# Reading an antibody interface on YgiN, mutation by mutation

The target is the quinol monooxygenase YgiN from Gallaecimonas pentaromativorans, or possibly one domain of it: MHEELAVVATIVAEQGFEAEVLAALKAVELKTQDEDGCLYYHLYRDSADSTRLVMLERWRDQAALDAHIAAAPFQALAQALEGKAQLQVTTLSREP

The starting binder is an antibody Fv: VH: DVQLQESGPGLVKPSQSLSLTCSVTGYSIDSFHFWNWIRQFPGNKLEWMGYIFVRDYTYYNPSLKNRVSITRDTSKNQFFLKLNSVTAEDTARYYCTRLAGGFAYWGQGTLVTVSA VL: DIVMTQSQKFMSTSVGDRVSITCKASQNIDSYVAWYQQKPGQSPKLLIYSASTRHTGVPDRFTGSGSGTDFTLTINNMKSEDLADYFCQQTYIAPYTFGAGTKLELK

All structures and binding outcomes here are computational predictions, not measurements. Binder residues are marked HC (heavy chain) or LC (light chain), and unmarked residues belong to the target. Numbering runs sequentially along each chain.

The site is mostly helical, stretching from D66 to E82, with L87 and V89 on an adjoining strand. Initially, HC F32, F34 and F53 cover a largely nonpolar surface that includes I69, F74, A78, L81 and L87. The LC meets A70, A71, A72 and Q75, while CDR-H3 reaches Q75 and Q79.

Each candidate is built on, and compared with, the best design so far, called the reference.

## Candidate 1

Problem: Would G to P at HC position 101, together with Y to E at LC position 92, make predicted binding worse or better?

Solution: Better, and both mutations enter the reference. HC G101 has a backbone hydrogen bond to Q79, whereas proline only grazes that residue. LC position 92 keeps its backbone bond to A72, which needs no particular side chain. Proline may stiffen CDR-H3, but the contacts do not explain the gain, and neither mutation can be credited alone.

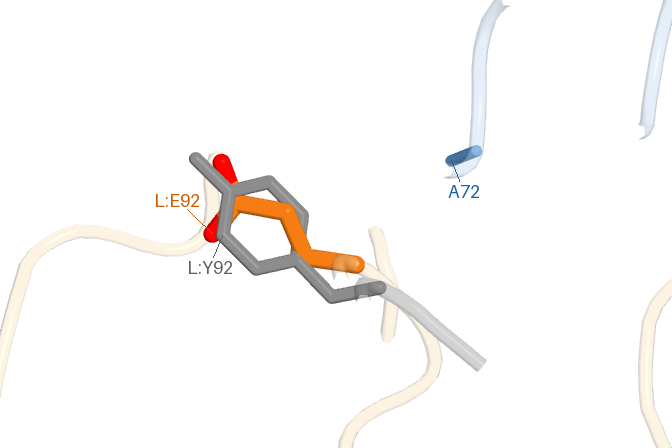
Y to E at LC position 92 beside A72, with the old side chain gray, the new one orange and target residues blue. Each close-up shows one of several predicted models, with close polar atoms joined by dashes; a bond that most other predictions lack is treated as absent in the text.

## Candidate 2

Problem: Do I to Y at LC position 93 and Y to I at LC position 96 bring about stronger predicted binding?

Solution: No, it weakens sharply, and the reference stays. LC I93 normally rests on A71, and LC Y96 hydrogen-bonds to Q75 and the A70 backbone. The candidate has no reliable docked structure. Isoleucine cannot supply those bonds, though the added bulk at LC position 93 could also be responsible.

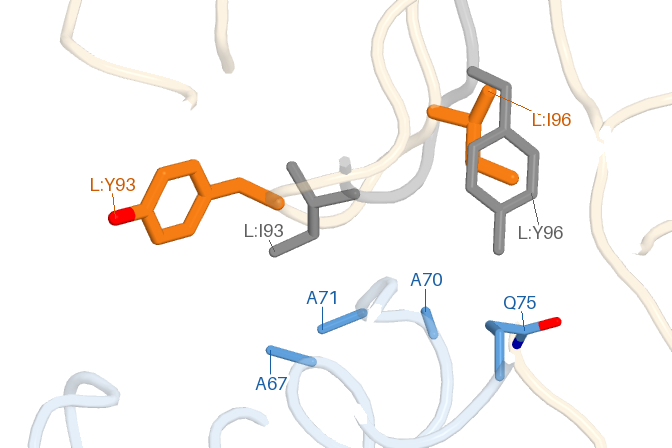
I to Y at LC position 93 and Y to I at LC position 96, with A67, A70, A71 and Q75.

## Candidate 3

Problem: Would S to L at HC position 31 be a gain or a loss for modelled binding?

Solution: A large loss, so serine remains. HC S31 only brushes E82, yet with leucine the binder cannot be placed with confidence. A small side chain may matter here for loop shape or clearance.

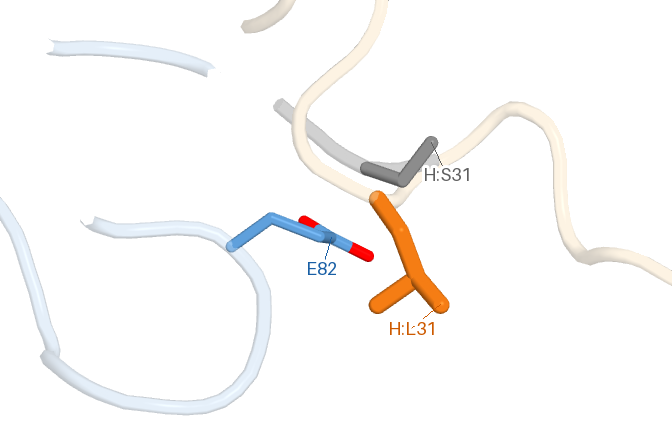
S to L at HC position 31 near E82, with the candidate overlaid on the earlier design's pose.

## Candidate 4

Problem: Assess whether F to L at HC position 53, with A to P at LC position 94, damages predicted binding.

Solution: It does, severely, and both are dropped. In the reference, HC F53 lies against F74 and A78, and LC A94 shares a backbone hydrogen bond with A70. No dependable pose emerges after the change. Leucine offers less flat surface and proline has no backbone NH to donate, so either could be the cause.

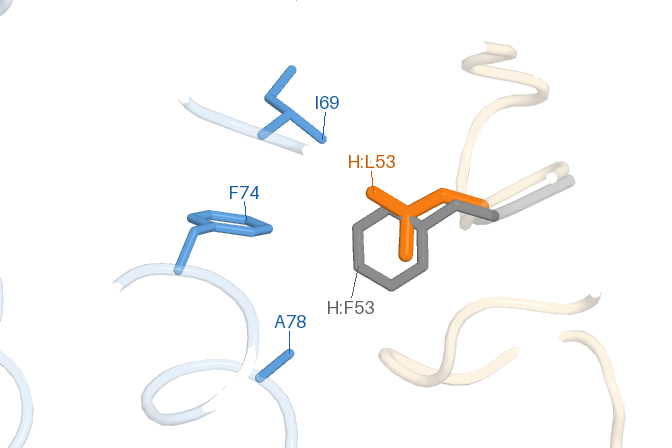
F to L at HC position 53, with I69, F74 and A78.

## Candidate 5

Problem: Should P to L at HC position 101 be considered a predicted downgrade?

Solution: Yes, a downgrade, so proline stays. Leucine turns a glancing contact with Q79 into packing on A76 and Q79. Elsewhere, HC F32 gains F74, HC F53 gains I69 and HC H33 hydrogen-bonds to E82, but HC F32 loses its packing and backbone bond with E82. The new contacts apparently do not repay that shift.

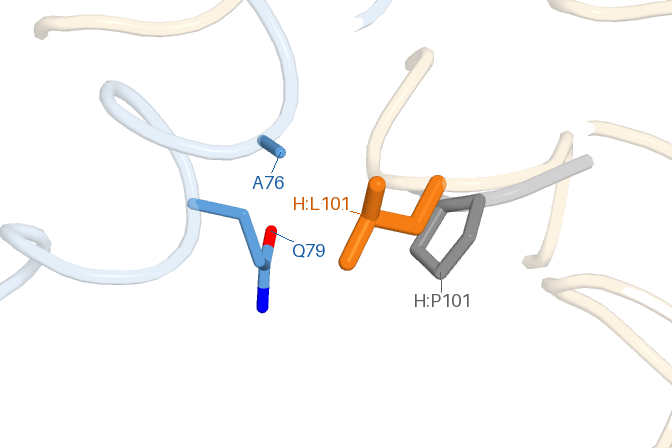
P to L at HC position 101, with A76 and Q79.

## Candidate 6

Problem: Identify the impact of S to N at HC position 31 on computed binding strength.

Solution: It decreases greatly, and the reference is unchanged. Asparagine loses serine's faint touch on E82 and finds no lasting partner. HC F32 again lets go of E82, while it, HC F53 and HC L99 gain packing on F74, I69 and Q75, respectively. Polar and nonpolar replacements both do poorly, suggesting that size or loop geometry matters more than polarity.

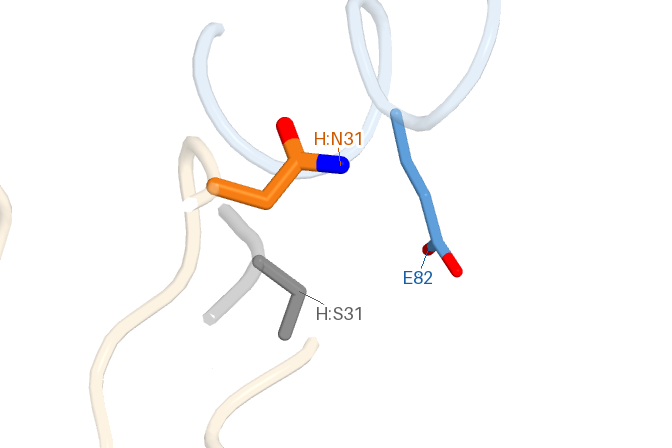
S to N at HC position 31, beside E82.

## Candidate 7

Problem: Would F to L at HC position 32 make the binder worse or better in prediction?

Solution: Better, and this becomes the reference. Like phenylalanine, leucine packs on A78, L81, E82 and L87 and keeps the backbone bond to E82. With the partners unchanged, the reason is uncertain, but a smaller, branched hydrophobe may fit among them more comfortably.

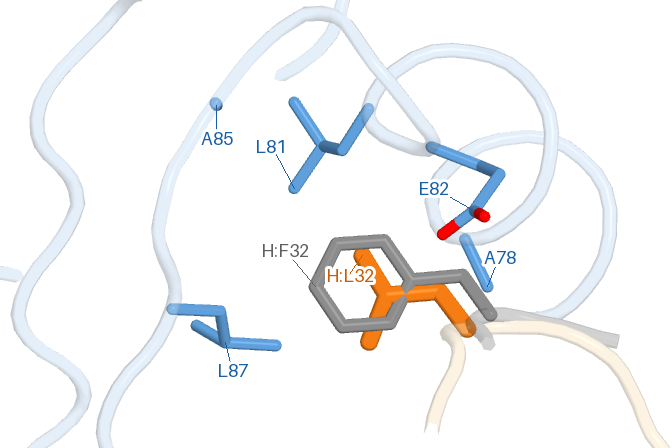
F to L at HC position 32, with A78, L81, E82, A85 and L87.

## Candidate 8

Problem: Do F to S at HC position 34 and P to M at HC position 101 strengthen modelled binding?

Solution: No, it weakens greatly, and neither is kept. HC F34 covers I69, F74 and Q75, and HC P101 now rests on Q79. The candidate yields no trustworthy pose. Serine probably leaves a gap in the nonpolar core, although methionine may contribute, given that leucine at HC position 101 is also unfavorable.

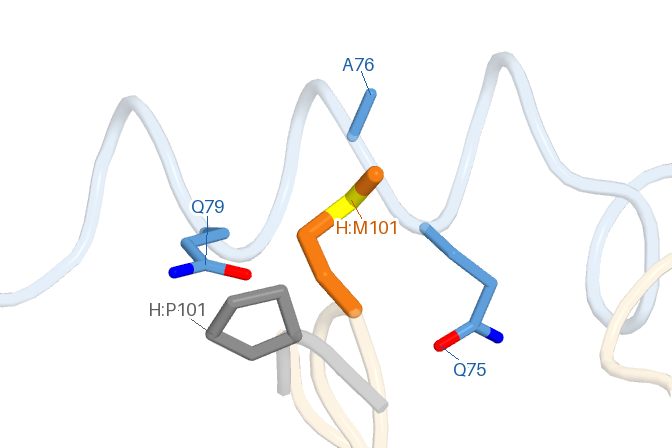
P to M at HC position 101, with Q75, A76 and Q79.

## Candidate 9

Problem: Would Y to E at HC position 51, plus Y to Q at HC position 57, be a predicted gain or loss?

Solution: A heavy loss, so both tyrosines stay. HC Y51 lies on A70, while HC Y57 packs on D66 and I69 and hydrogen-bonds to D66. Without them, docking is uncertain. Losing the rings, or adding negative charge in the region of D66, could explain it.

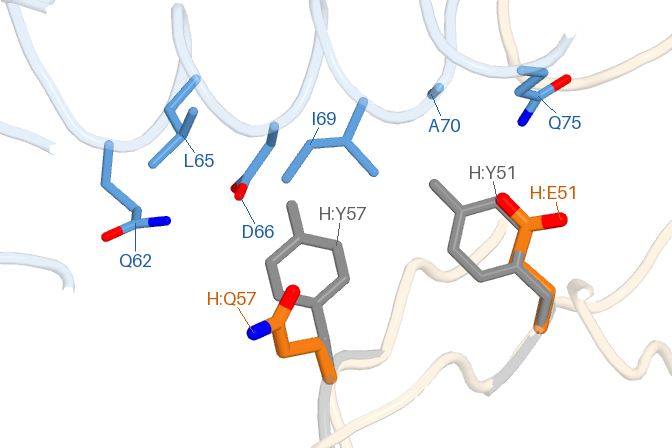
Y to E at HC position 51 and Y to Q at HC position 57, overlaid on the earlier pose, with target residues including D66, I69 and A70.

## Candidate 10

Problem: Assess whether L to R at HC position 32 damages computed binding.

Solution: It does, badly, and leucine is retained. Arginine keeps the backbone bond to E82 and the packing on A78, E82 and L87, and even adds a salt bridge to E82. However, it loses L81. The ion pair seemingly cannot compensate for placing a charge against a mostly nonpolar patch.

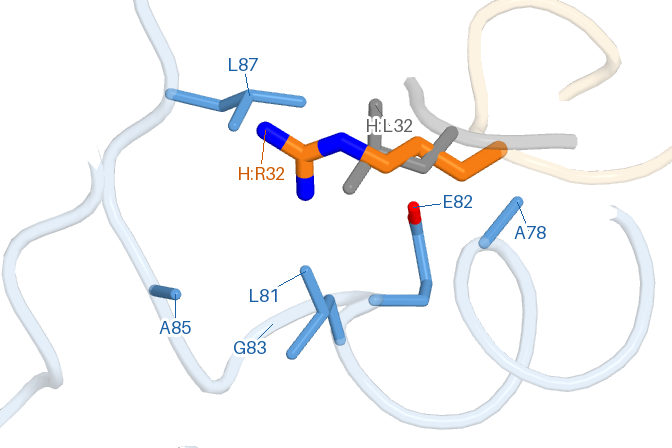
L to R at HC position 32, with target residues including A78, L81, E82 and L87.

## Candidate 11

Problem: Is Y to G at HC position 59 expected to be a downgrade from the reference?

Solution: No, it is essentially a lateral move, and it is not carried forward. Glycine gives up the tyrosine's packing on D66 and A70. Meanwhile, HC F53 gains A78 and HC A100 loses Q79. This ring appears dispensable despite touching the target.

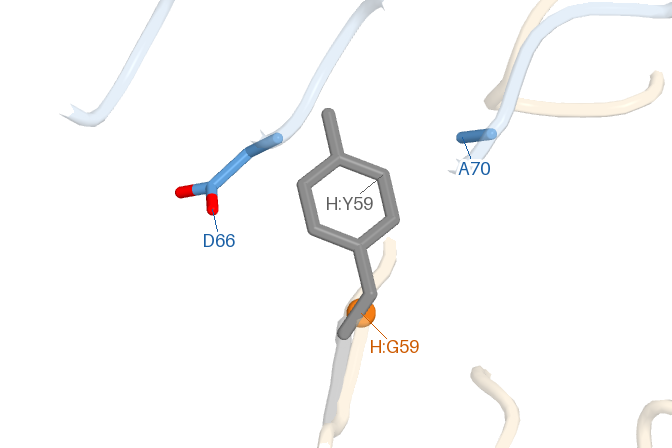
Y to G at HC position 59, with D66 and A70.

## Candidate 12

Problem: Identify the impact on predicted binding of Y to E at HC position 51 combined with Y to L at HC position 57.

Solution: Binding strength drops steeply, and the reference stands. The tyrosines' contacts with D66, I69 and A70 again give way to an unresolved pose. Leucine does no more than glutamine to rescue the pair. That casts suspicion on the shared HC E51, but both candidates also remove HC Y57.

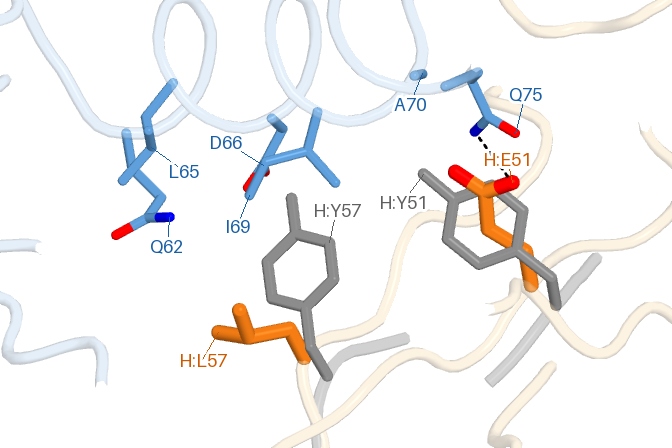
Y to E at HC position 51 and Y to L at HC position 57, with target residues including D66, I69 and A70.

## Candidate 13

Problem: Would F to Q at HC position 34, with Y to D at HC position 51, make modelled binding worse or better?

Solution: Far worse, and both are discarded. The original rings cover I69, A70, F74 and Q75, and the candidate has no convincing docked arrangement. Polar replacements probably suit this largely hydrophobic helix face poorly, though their separate effects are unknown.

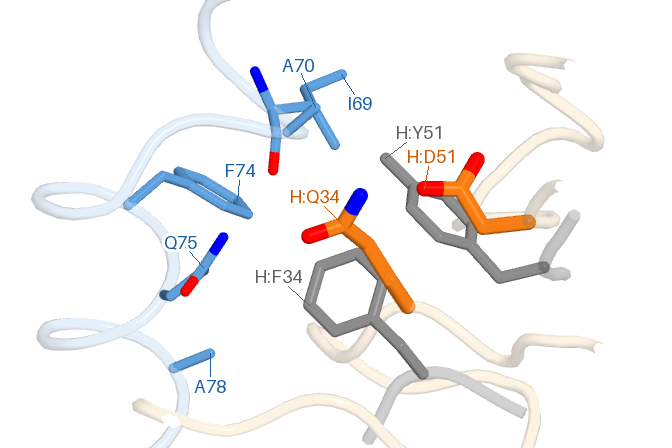
F to Q at HC position 34 and Y to D at HC position 51, with I69, A70, F74, Q75 and A78.

## Candidate 14

Problem: Do S to Y at HC position 31 and Y to Q at LC position 96 produce stronger predicted binding?

Solution: No, much weaker, so neither is adopted. HC Y31 goes beyond serine's light touch, packing on E82 and hydrogen-bonding to the backbone of L81, G83 and A85. HC R98 gains a bond to Q79 and a salt bridge to E82, and HC P101 reaches A76.

However, LC Q96 merely skims Q75, losing the tyrosine's bonds to it and to A70. HC L32 also loses E82, and HC Y51 loses A70. The original anchors seem worth more than the new contacts, and either mutation may be at fault.

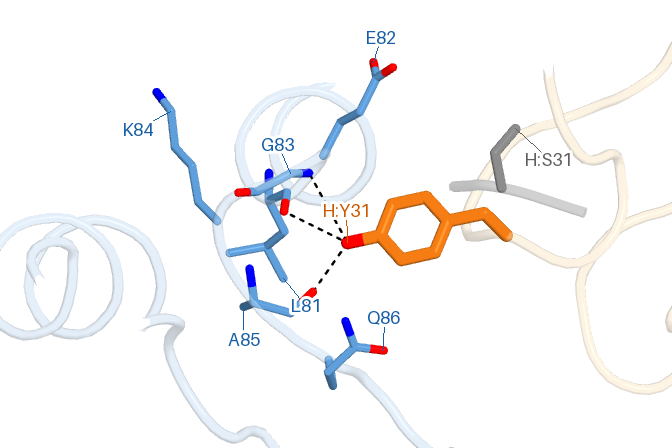
S to Y at HC position 31, with the target stretch from L81 to Q86.

## Candidate 15

Problem: Would F to M at HC position 53, plus Y to Q at LC position 96, be a computed gain or loss?

Solution: A major loss, leaving the reference as it is. HC F53 currently packs on I69 and F74, and LC Y96 bonds to A70 and Q75. With both replaced, no credible pose is found. Methionine lacks the flat ring and glutamine lacks tyrosine's reach, and either shortcoming could matter.

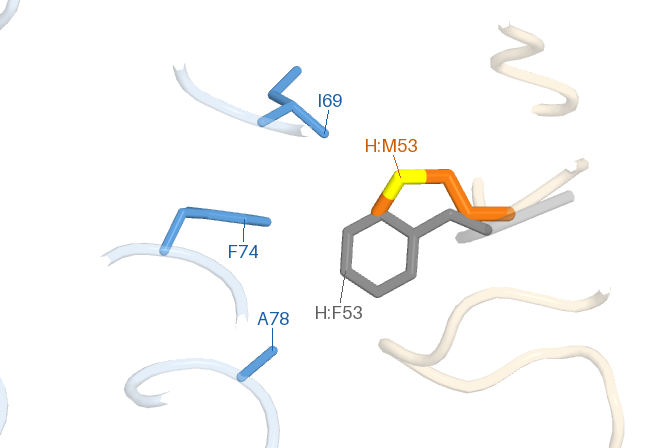
F to M at HC position 53, with I69, F74 and A78.

## Candidate 16

Problem: Assess whether V to F at HC position 54 damages predicted binding.

Solution: It doesn't; binding improves, giving a new reference. Valine has no persistent target contact, whereas phenylalanine reaches L87 and V89 on the strand. Neighboring HC F53 also gains A78. The ring probably helps by extending the hydrophobic interface without displacing existing contacts.

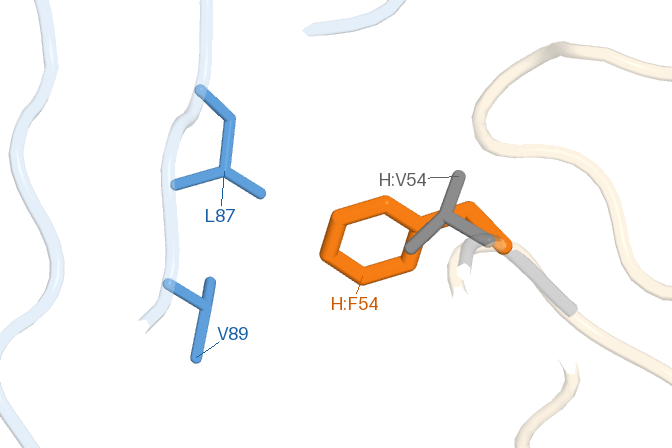
V to F at HC position 54, with L87 and V89.

## Candidate 17

Problem: Should A to G at HC position 100 be considered a downgrade in modelled binding?

Solution: No, it is about level, and alanine stays. A marginal contact with Q79 becomes a backbone hydrogen bond. Glycine's added flexibility may offset the bond, or the bond may be worth little in competition with water.

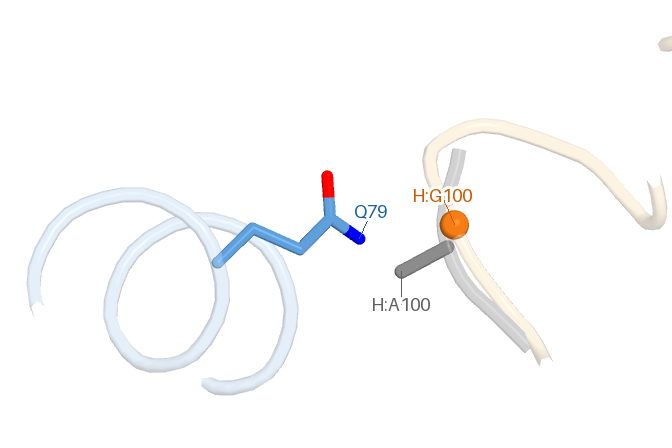
A to G at HC position 100, beside Q79.

## Candidate 18

Problem: Identify the impact of L to H at HC position 32 on predicted binding strength.

Solution: It falls sharply, so leucine stays. Histidine keeps L87 and the backbone bond to E82 and adds a side-chain bond to E82, but loses packing on A78, L81 and E82. As with arginine, a polar interaction seems a poor exchange for nonpolar fit.

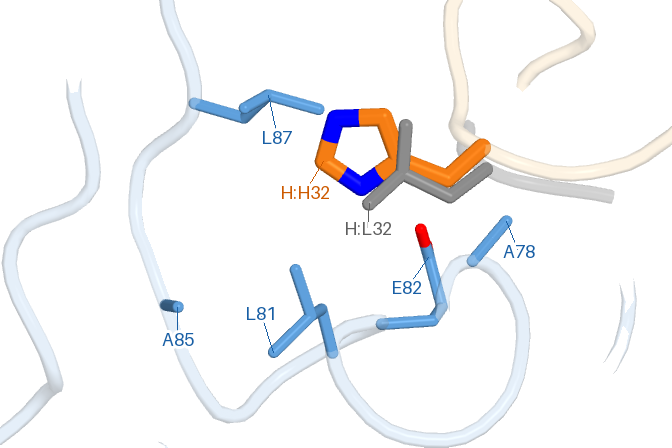
L to H at HC position 32, with A78, L81, E82, A85 and L87.

## The resulting design

The best design overall is candidate 16. It carries F to L at HC position 32, V to F at HC position 54, G to P at HC position 101 and Y to E at LC position 92. Its modelled interface is confident, and it is predicted to bind far better than the starting design.

Its sequence is: VH: DVQLQESGPGLVKPSQSLSLTCSVTGYSIDSLHFWNWIRQFPGNKLEWMGYIFFRDYTYYNPSLKNRVSITRDTSKNQFFLKLNSVTAEDTARYYCTRLAPGFAYWGQGTLVTVSA VL: DIVMTQSQKFMSTSVGDRVSITCKASQNIDSYVAWYQQKPGQSPKLLIYSASTRHTGVPDRFTGSGSGTDFTLTINNMKSEDLADYFCQQTEIAPYTFGAGTKLELK

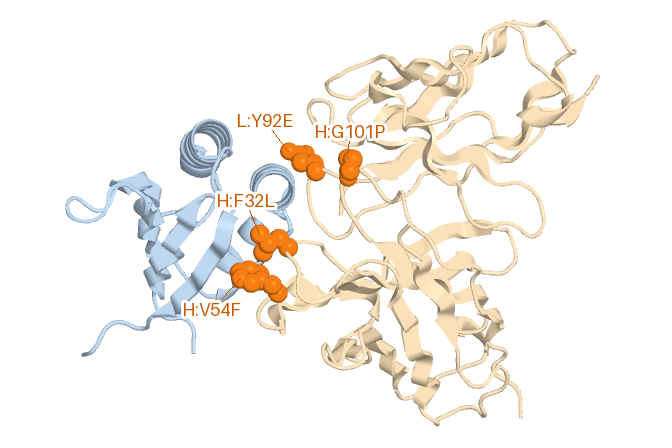
The whole final complex, with the target pale blue, the binder pale orange and side chains that differ from the start as orange spheres.

## What this target wants from a binder

The predictions favor hydrophobic coverage of the helix face and adjoining strand. Leucine does best of the residues tried at HC position 32, against A78, L81 and L87, and phenylalanine at HC position 54 extends coverage to V89. The rings of HC F34, Y51, F53 and Y57 look worth keeping over I69, A70 and F74, although they are only ever replaced in paired mutations.

The favored designs also preserve hydrogen bonds from the HC L32 backbone to E82, from LC Y96 to A70 and Q75, and from the CDR-L3 backbone to A70 and A72. Serine is preferred at HC position 31, and proline over leucine at HC position 101. HC positions 59 and 100 tolerate glycine without a predicted benefit.

The predictions argue against enlarging HC position 31, putting a polar or charged side chain at HC position 32, and replacing the core rings with small or polar residues. They also warn against adding contacts at the expense of the existing hold on E82.